# An antibody Fv against a Myxococcia cupredoxin-like domain

The starting design is an antibody Fv, with a heavy chain (HC) and a light chain (LC), set against the strands and loops of an EfeO-type cupredoxin-like domain-containing protein from Myxococcia. All structures and binding effects here come from calculation rather than experiment.

Target sequence: MRTTNGSRTRARSALALVALIAAAVGCHGPMHGGHHGFTSDTGTIQVVTTEIGGKNVFIPSTIVVTSGHPVKLSIFNTTDVPHGFAIPALNVAEVLPAKAEHEIELPALEGHQVLQIKCHLHEKHRTATLVVLPAREGH

Starting design: VH: EVQLVESGGGLIQPGGSLRLSCAASGLTDNDDNMHWVRQAPGKGLEWVSVLKFNGNIYYADSVKGRFTISRNNSKNTLYLQMNSLRAEDTAIYYCARYEDADDVSWGQGTLVTVSS VL: DIQMTQSPSSVSASVGDRVTITCRASQGINSSVAWYQQKPGKAPQLLIYAAAYLASGVPPRFSGSGSGTDFTLTITSLQPEDFASYYCQQSGFGYPWTFGGGTKVEIK

Predicted structure:
Amino acid sequence: MRTTNGSRTRARSALALVALIAAAVGCHGPMHGGHHGFTSDTGTIQVVTTEIGGKNVFIPSTIVVTSGHPVKLSIFNTTDVPHGFAIPALNVAEVLPAKAEHEIELPALEGHQVLQIKCHLHEKHRTATLVVLPAREGH
Amino acid sequence: EVQLVESGGGLIQPGGSLRLSCAASGLTDNDDNMHWVRQAPGKGLEWVSVLKFNGNIYYADSVKGRFTISRNNSKNTLYLQMNSLRAEDTAIYYCARYEDADDVSWGQGTLVTVSS
Amino acid sequence: DIQMTQSPSSVSASVGDRVTITCRASQGINSSVAWYQQKPGKAPQLLIYAAAYLASGVPPRFSGSGSGTDFTLTITSLQPEDFASYYCQQSGFGYPWTFGGGTKVEIK
């Protein structure tokens, strides 16, 4: 048995989104380049908002980006109601339509930041974190 | 169905103190966000304070240091302790339960009049 | 703090009229706007959330629109029960919540 597909079927929608990000970031090839897969061939960062065990969450709950260029996010809301994607420090507050994908572009950000991501429509929605790393210097 | 009933309003002199209560019924737990919002006679709505489900508390600048929000979960009652009252604190005070953006419940309000 | 500038402050209208109320935020808030209806002597009631979504039980003659800084509440055929005050509110950036100054819709 060379490949297993059974357990991967349910994860393929989320994993396919993650795999698309990983392929666009170059996780198959140029790991040694670091910035190459993220800065030039970076696909849209994929995020899901969903309900697990009665709690609304963002997945992943930590989003890491590199400073110095705009960042595209695609956020899929799996639920039957609109959710929010807000970063108060950046004056971002996007409504995520029910059962739909919504694209967001963040402006170029300064490095050395840790910013809160929250849902502004559901105050009990678990928060996420945006980590902005500095661009590589002199490498 | 959530029901909210405010009480404790009345007439008080400037510099006085008053404690408002908001009795809640129909709650299934104590993990909601509870707000106070006021409305001066003939005026618009002004947010006063929130006690979040996680215990975090925020106040409007106009009341910070004078008002204290709290609750007693065993009685399902929200409180607003108002000290150093001023004429501009005269308003109908509403409590409001915010579950989600589409699920907001309001009480009927209690009148506070601050006058000599 | 985000300021919400609501206009007009009052409107005199007849049953069947189209009424439009506007609200402008002092900075971009995307779609993080609620609209409330308040009848005399009563608490506010949620009408619209997230700029354009109707609260449960709200009749379809109410609609909301806008994004960014400019938002609109529209009543397409005014009914006798719609004579009330209306408030916009921003809630997208935490606290404080801020409300527009209100619009009183009166019978002509």

Numbering runs sequentially along each chain, and residues without an HC or LC label belong to the target.

The heavy chain covers the loop from L121 to K124. HC A101 makes a backbone-to-backbone hydrogen bond with L121, HC D100 lies against H122, and HC N33, F53 and Y98 surround E123. HC D31 and E99 form salt bridges with K124. The light chain reaches P82 with LC Y49 and Y53, and meets the stretch from N91 to V95 with LC N30, S31, A50 and F93.

Each candidate is built on the best design so far, called the template, and compared with it.

## 1. LC Y49→R

Status of LC Y49→R: predicted affinity diminished versus the template. This framework tyrosine rests on P82, and with arginine the complex has no reliable modelled pose. Aromatic rings stack well on proline, so a flexible, charged side chain may be a poor substitute. The tyrosine stays.

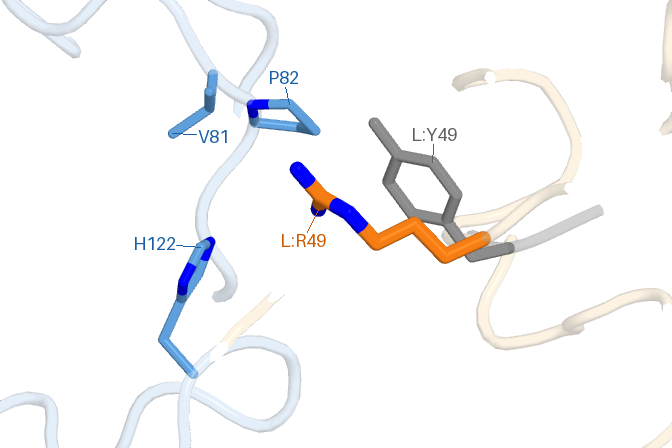
LC Y49→R near V81, P82 and H122, with the old side chain gray, the new one orange and target residues blue. Throughout, dashed lines are the polar contacts of just the one model drawn; the text goes by what most predictions agree on, which may be fewer bonds.

## 2. LC N30→D

In silico, LC N30→D should not appreciably alter affinity for the target. The CDR-L1 asparagine hydrogen-bonds to the A93 backbone and touches A93 and E94. Aspartate bonds to the V95 backbone instead, but brings its negative charge close to E94. The exchange seems to offer no net gain, and the template is unchanged.

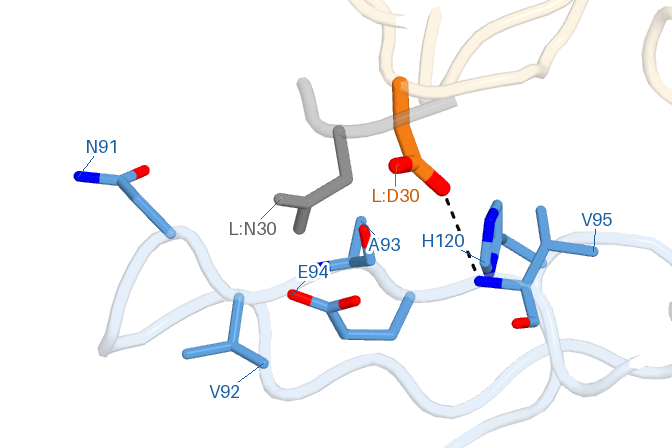
LC N30→D beside A93, E94 and V95.

## 3. HC N33→D + LC A55→G

The HC N33→D + LC A55→G variant is predicted to bind the target better. In CDR-H1, aspartate still lies against E123, but replaces the asparagine's hydrogen bond with a close approach of like charges. LC position 55, in CDR-L2, makes no lasting target contact as either residue.

These contacts do not explain the gain, and neither mutation can be credited alone. Both enter the template.

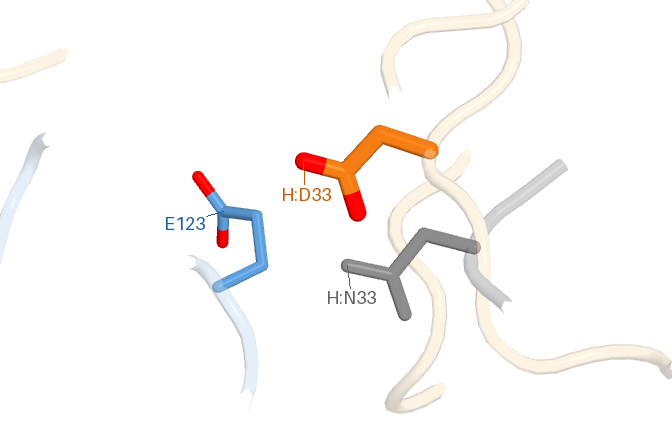
HC N33→D next to E123.

## 4. LC N30→L + LC S32→F

Status of LC N30→L + LC S32→F: predicted affinity sharply diminished. In the template, LC N30 touches A93 and E94, while LC S32 hydrogen-bonds to H120. The candidate cannot be placed on the target with confidence. Two hydrophobic side chains, one much bulkier than before, may fit this partly polar surface badly, though their effects cannot be separated. Neither is kept.

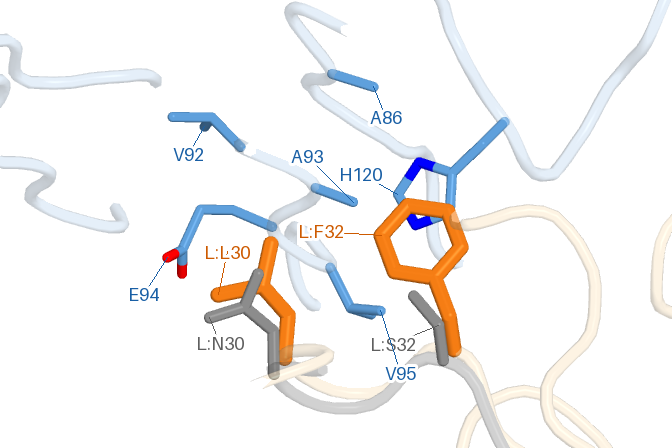
LC N30→L + LC S32→F laid onto the earlier design's pose, near A93, E94 and H120.

## 5. HC D31→Y + LC G92→S

In silico, HC D31→Y + LC G92→S should leave affinity about where it is. Tyrosine gives up the CDR-H1 salt bridge to K124 and only grazes that lysine. In CDR-L3, serine loses the glycine's faint contact with A93 and H120.

The pose shifts, LC S31 leaves V95, and HC K52 moves away from the like-charged K118. HC D32 now pairs with K124, which may make up for the lost bridge. The template stands.

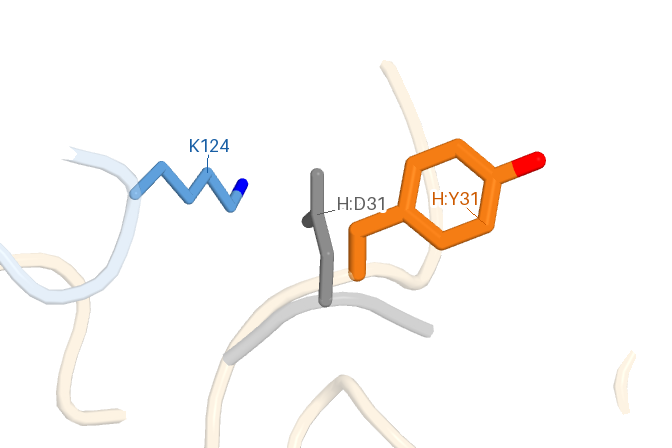
HC D31→Y beside K124.

## 6. HC E99→K

The HC E99→K variant is expected to bind the target better. In the current template, this CDR-H3 glutamate only brushes E123 and K124, and the lysine only brushes E123. The binder settles differently: HC D32 gains a salt bridge to K124 and HC F53 leans on the same residue. Close contacts of HC D31 with K124, LC N30 with E94 and LC S31 with V95 are lost.

The benefit may come from this repositioning, or from easing the concentration of negative charge around E123. The mutation is carried forward.

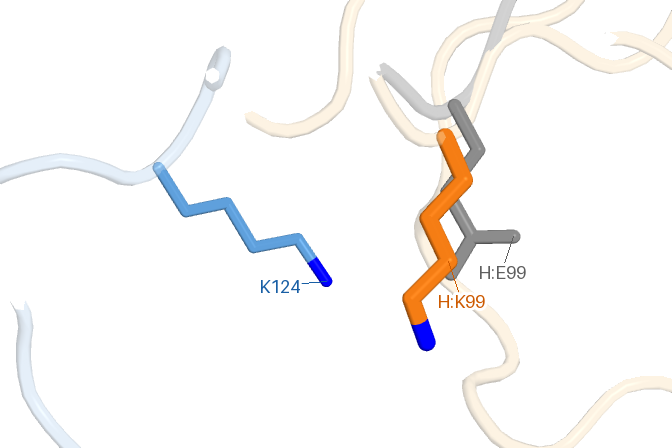
HC E99→K with K124.

## 7. HC D102→E + LC G94→D

Status of HC D102→E + LC G94→D: predicted affinity improved over the template. The CDR-H3 aspartate has no steady partner, whereas glutamate, one methylene longer, reaches H122 and hydrogen-bonds to it. LC position 94 stays out of contact, but its CDR-L3 neighbour LC F93 gains contacts with A86 and P88.

Either the new bond or the broader aromatic contact could account for the gain. Both mutations join the template.

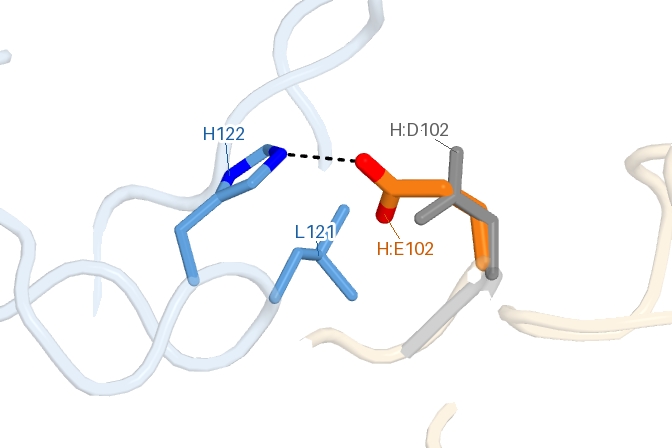
HC D102→E near L121 and H122.

## 8. HC D33→R + HC Y98→L

In silico, HC D33→R + HC Y98→L should greatly lower affinity for the target. Arginine turns the like-charge contact with E123 into a salt bridge, but leucine in CDR-H3 loses the tyrosine's contact with that glutamate. HC D31 moves against K124, while HC D32 loses its bridge there.

Losing the ring, accommodating the large arginine, or both may outweigh the new charge pair. The pair is discarded.

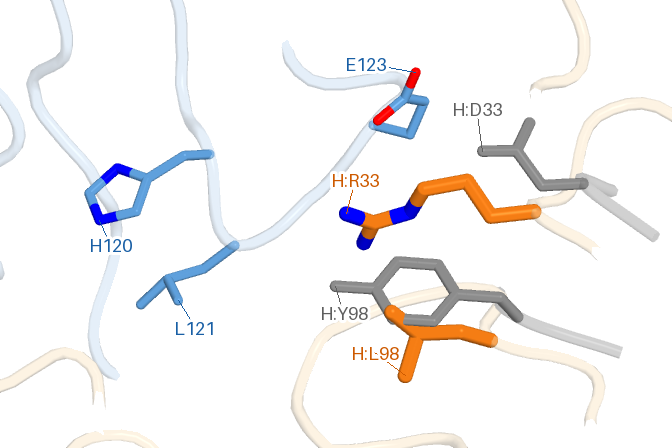
HC D33→R + HC Y98→L with H120, L121 and E123.

## 9. HC D31→S

The HC D31→S variant is predicted to bind the target about equally. A hydrogen bond to K124 replaces the salt bridge. As in candidate 5, this charge appears dispensable, probably because neighbouring aspartates can also serve the lysine. The template keeps HC D31.

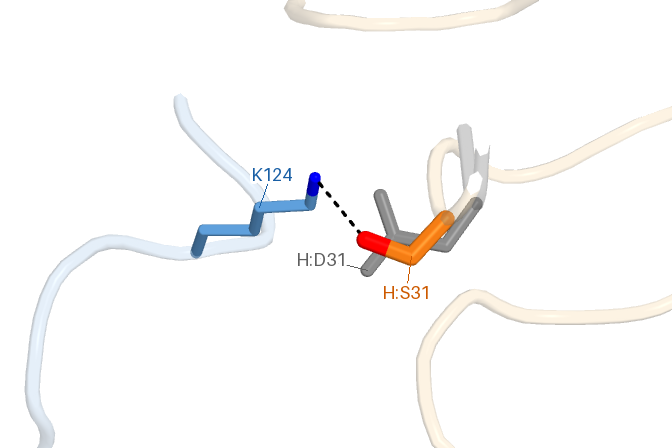
HC D31→S next to K124.

## 10. LC G28→K + LC S32→N

Status of LC G28→K + LC S32→N: predicted affinity retained. In CDR-L1, lysine loses the glycine's marginal contact with N91. LC S32 by now only skims H120, whereas asparagine bonds to its backbone and lies against L121. LC N30 also engages H120, but LC F93 leaves N91. The added contacts bring no clear advantage, and neither mutation is adopted.

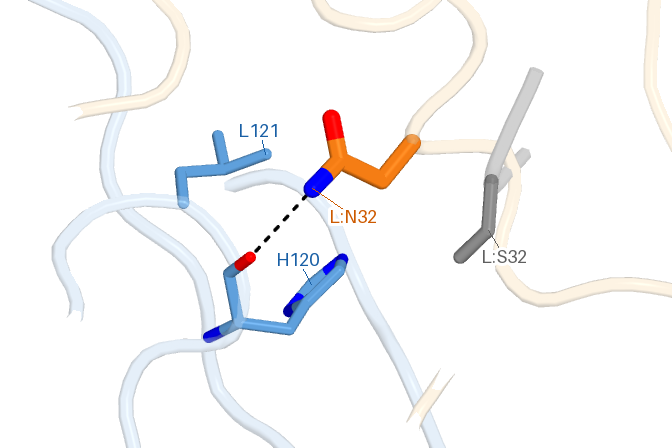
LC S32→N beside H120 and L121.

## 11. HC F53→Y + LC F93→N

In silico, HC F53→Y + LC F93→N should lower affinity for the target. The CDR-H2 tyrosine preserves the phenylalanine's contacts with E123 and K124. LC F93, however, spans A86, P88, N91, V92 and A93, and the smaller, polar asparagine holds none of them. The pose shifts, and HC Y98 parts from E123.

Uncovering this largely nonpolar patch is the likelier cause, although the mutations are not tested separately. Both phenylalanines remain.

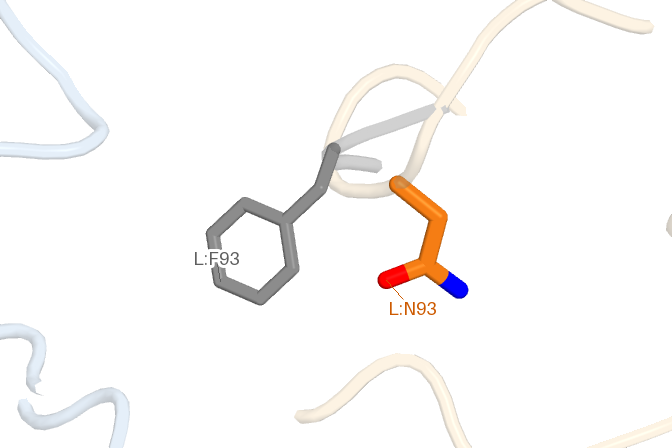
LC F93→N with the old binder laid onto the new pose, where no target residue is close enough to be drawn.

## 12. HC D32→Y + LC N30→L

The HC D32→Y + LC N30→L variant is predicted to bind the target far worse. Tyrosine abandons the CDR-H1 salt bridge to K124, while leucine touches A93 as the asparagine does. In a shifted pose, HC D29 also loses its bridge to K124, and HC F53 and Y98 both leave E123.

New contacts of HC D31 with K124, HC E102 with V81 and LC F93 with E123 apparently do not compensate. Either mutation could be responsible, and neither is kept.

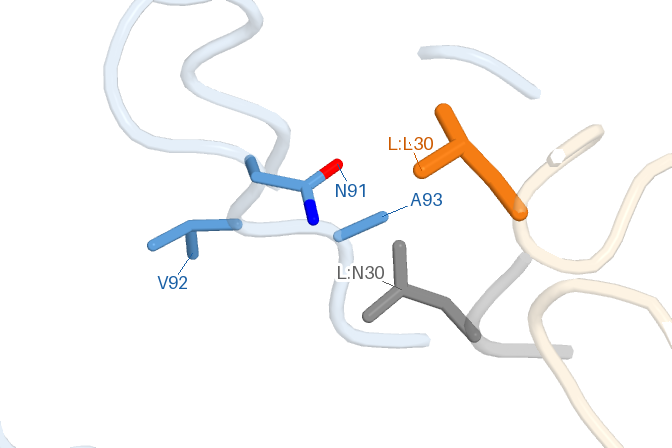
LC N30→L near N91, V92 and A93.

## 13. HC D100→N + LC N30→L

Status of HC D100→N + LC N30→L: predicted affinity greatly diminished. The CDR-H3 asparagine lies against H122 as the aspartate does, and leucine touches N91 as well as A93. HC E102 gains contact with H122 and LC F93 with H120, but LC F93 loses N91 and A93, and LC Y53 leaves P82.

The leucine may be displacing LC F93 from part of its patch. The template is unchanged.

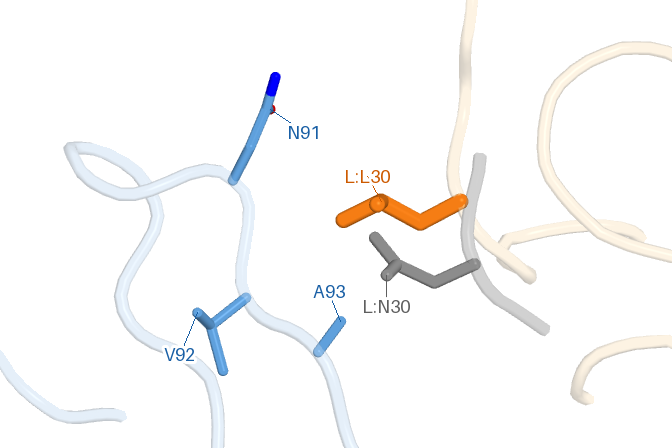
LC N30→L alongside N91, V92 and A93.

## 14. HC D100→N + LC N30→Q

In silico, HC D100→N + LC N30→Q should make little difference to affinity. HC N100 again rests on H122, as does HC E102. Glutamine keeps the contact with A93 and hydrogen-bonds to both the backbone and side chain of N91. The template stands.

This candidate differs from the previous one only at LC position 30, which pins that large predicted loss on leucine. Asparagine, aspartate and glutamine are all tolerated here, suggesting that the exposed backbone opposite suits a polar side chain.

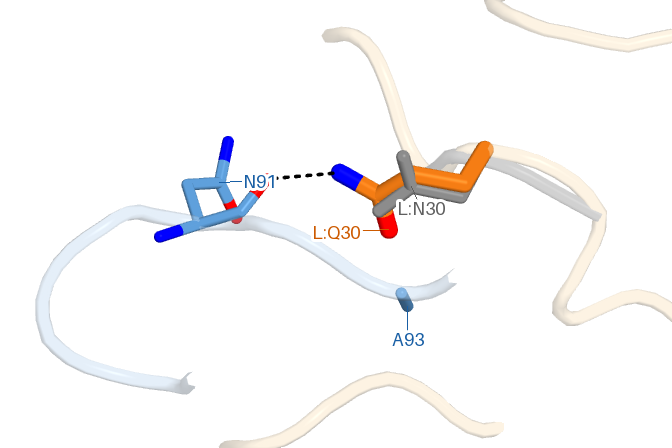
LC N30→Q near N91 and A93, with the old binder laid onto the new pose.

## 15. HC D33→F + HC Y98→G

The HC D33→F + HC Y98→G variant is expected to bind the target far worse. Phenylalanine removes the like-charge pairing and lies against E123, but glycine loses the tyrosine's contact. The pose shifts, HC D29 and D32 lose their bridges to K124, and LC F93 leaves A86. HC D31 gains contact and a backbone hydrogen bond with K124, and LC N30 a backbone bond with H120.

Like candidate 8, this one enlarges HC position 33 while removing HC Y98, so the cause remains ambiguous. It is set aside.

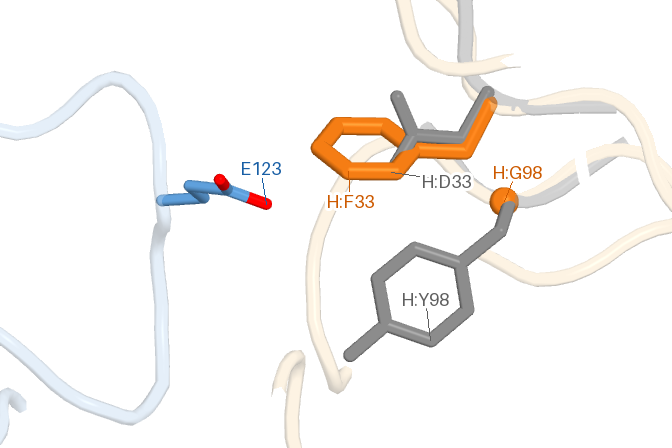
HC D33→F + HC Y98→G around E123, with the old binder laid onto the new pose.

## 16. HC D100→A

Status of HC D100→A: predicted affinity retained from the template. Alanine still touches H122, and HC E102 adds contact with the same histidine. Together with candidate 14, this suggests that the position needs no carboxylate. The template is unchanged.

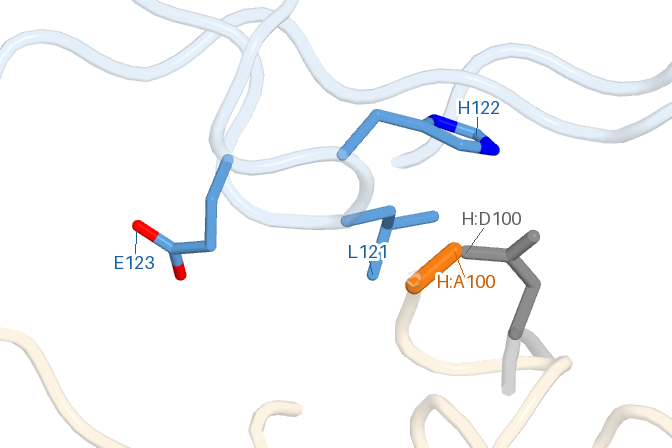
HC D100→A with L121, H122 and E123.

## What the target favors

The best design is candidate 7, carrying HC N33→D + HC E99→K + HC D102→E + LC A55→G + LC G94→D. It is predicted to bind far better than the starting design, with moderate confidence in the modelled interface.

Final design: VH: EVQLVESGGGLIQPGGSLRLSCAASGLTDNDDDMHWVRQAPGKGLEWVSVLKFNGNIYYADSVKGRFTISRNNSKNTLYLQMNSLRAEDTAIYYCARYKDAEDVSWGQGTLVTVSS VL: DIQMTQSPSSVSASVGDRVTITCRASQGINSSVAWYQQKPGKAPQLLIYAAAYLGSGVPPRFSGSGSGTDFTLTITSLQPEDFASYYCQQSGFDYPWTFGGGTKVEIK

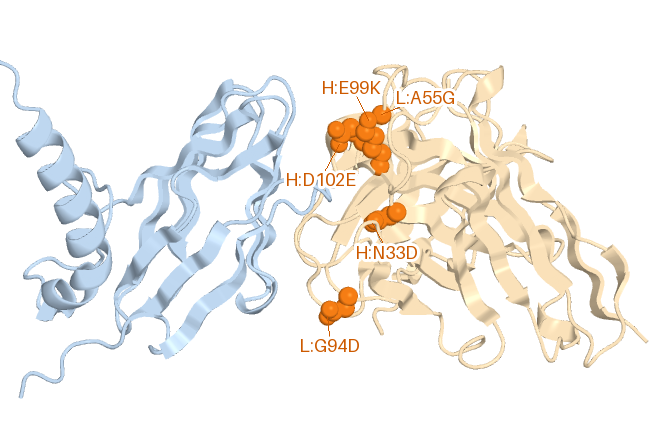
The final complex, with the target pale blue, the binder pale orange and side chains that differ from the start as orange spheres.

On the heavy chain, the predictions favor an acidic cluster around K124, supplied by HC D29, D31 and D32, of which HC D31 is replaceable. E123 pairs with HC K52 and is flanked by the rings of HC F53 and Y98. HC A101 holds the L121 backbone and HC E102 reaches H122, while HC position 100 accepts aspartate, asparagine or alanine. Lysine is preferred to glutamate at HC position 99.

On the light chain, they favor aromatic side chains over the nonpolar surfaces: LC Y49 and Y53 on P82, and LC F93 across A86, P88 and N91 to A93. LC position 30 does best with a polar residue.

The changes to avoid are leucine at LC position 30, arginine at LC position 49 and, on evidence from paired mutations, loss of LC F93 or a large residue at HC position 33 combined with loss of HC Y98. In these models, an extra salt bridge or hydrogen bond is no guarantee of a gain, and the better designs keep their aromatic contacts intact.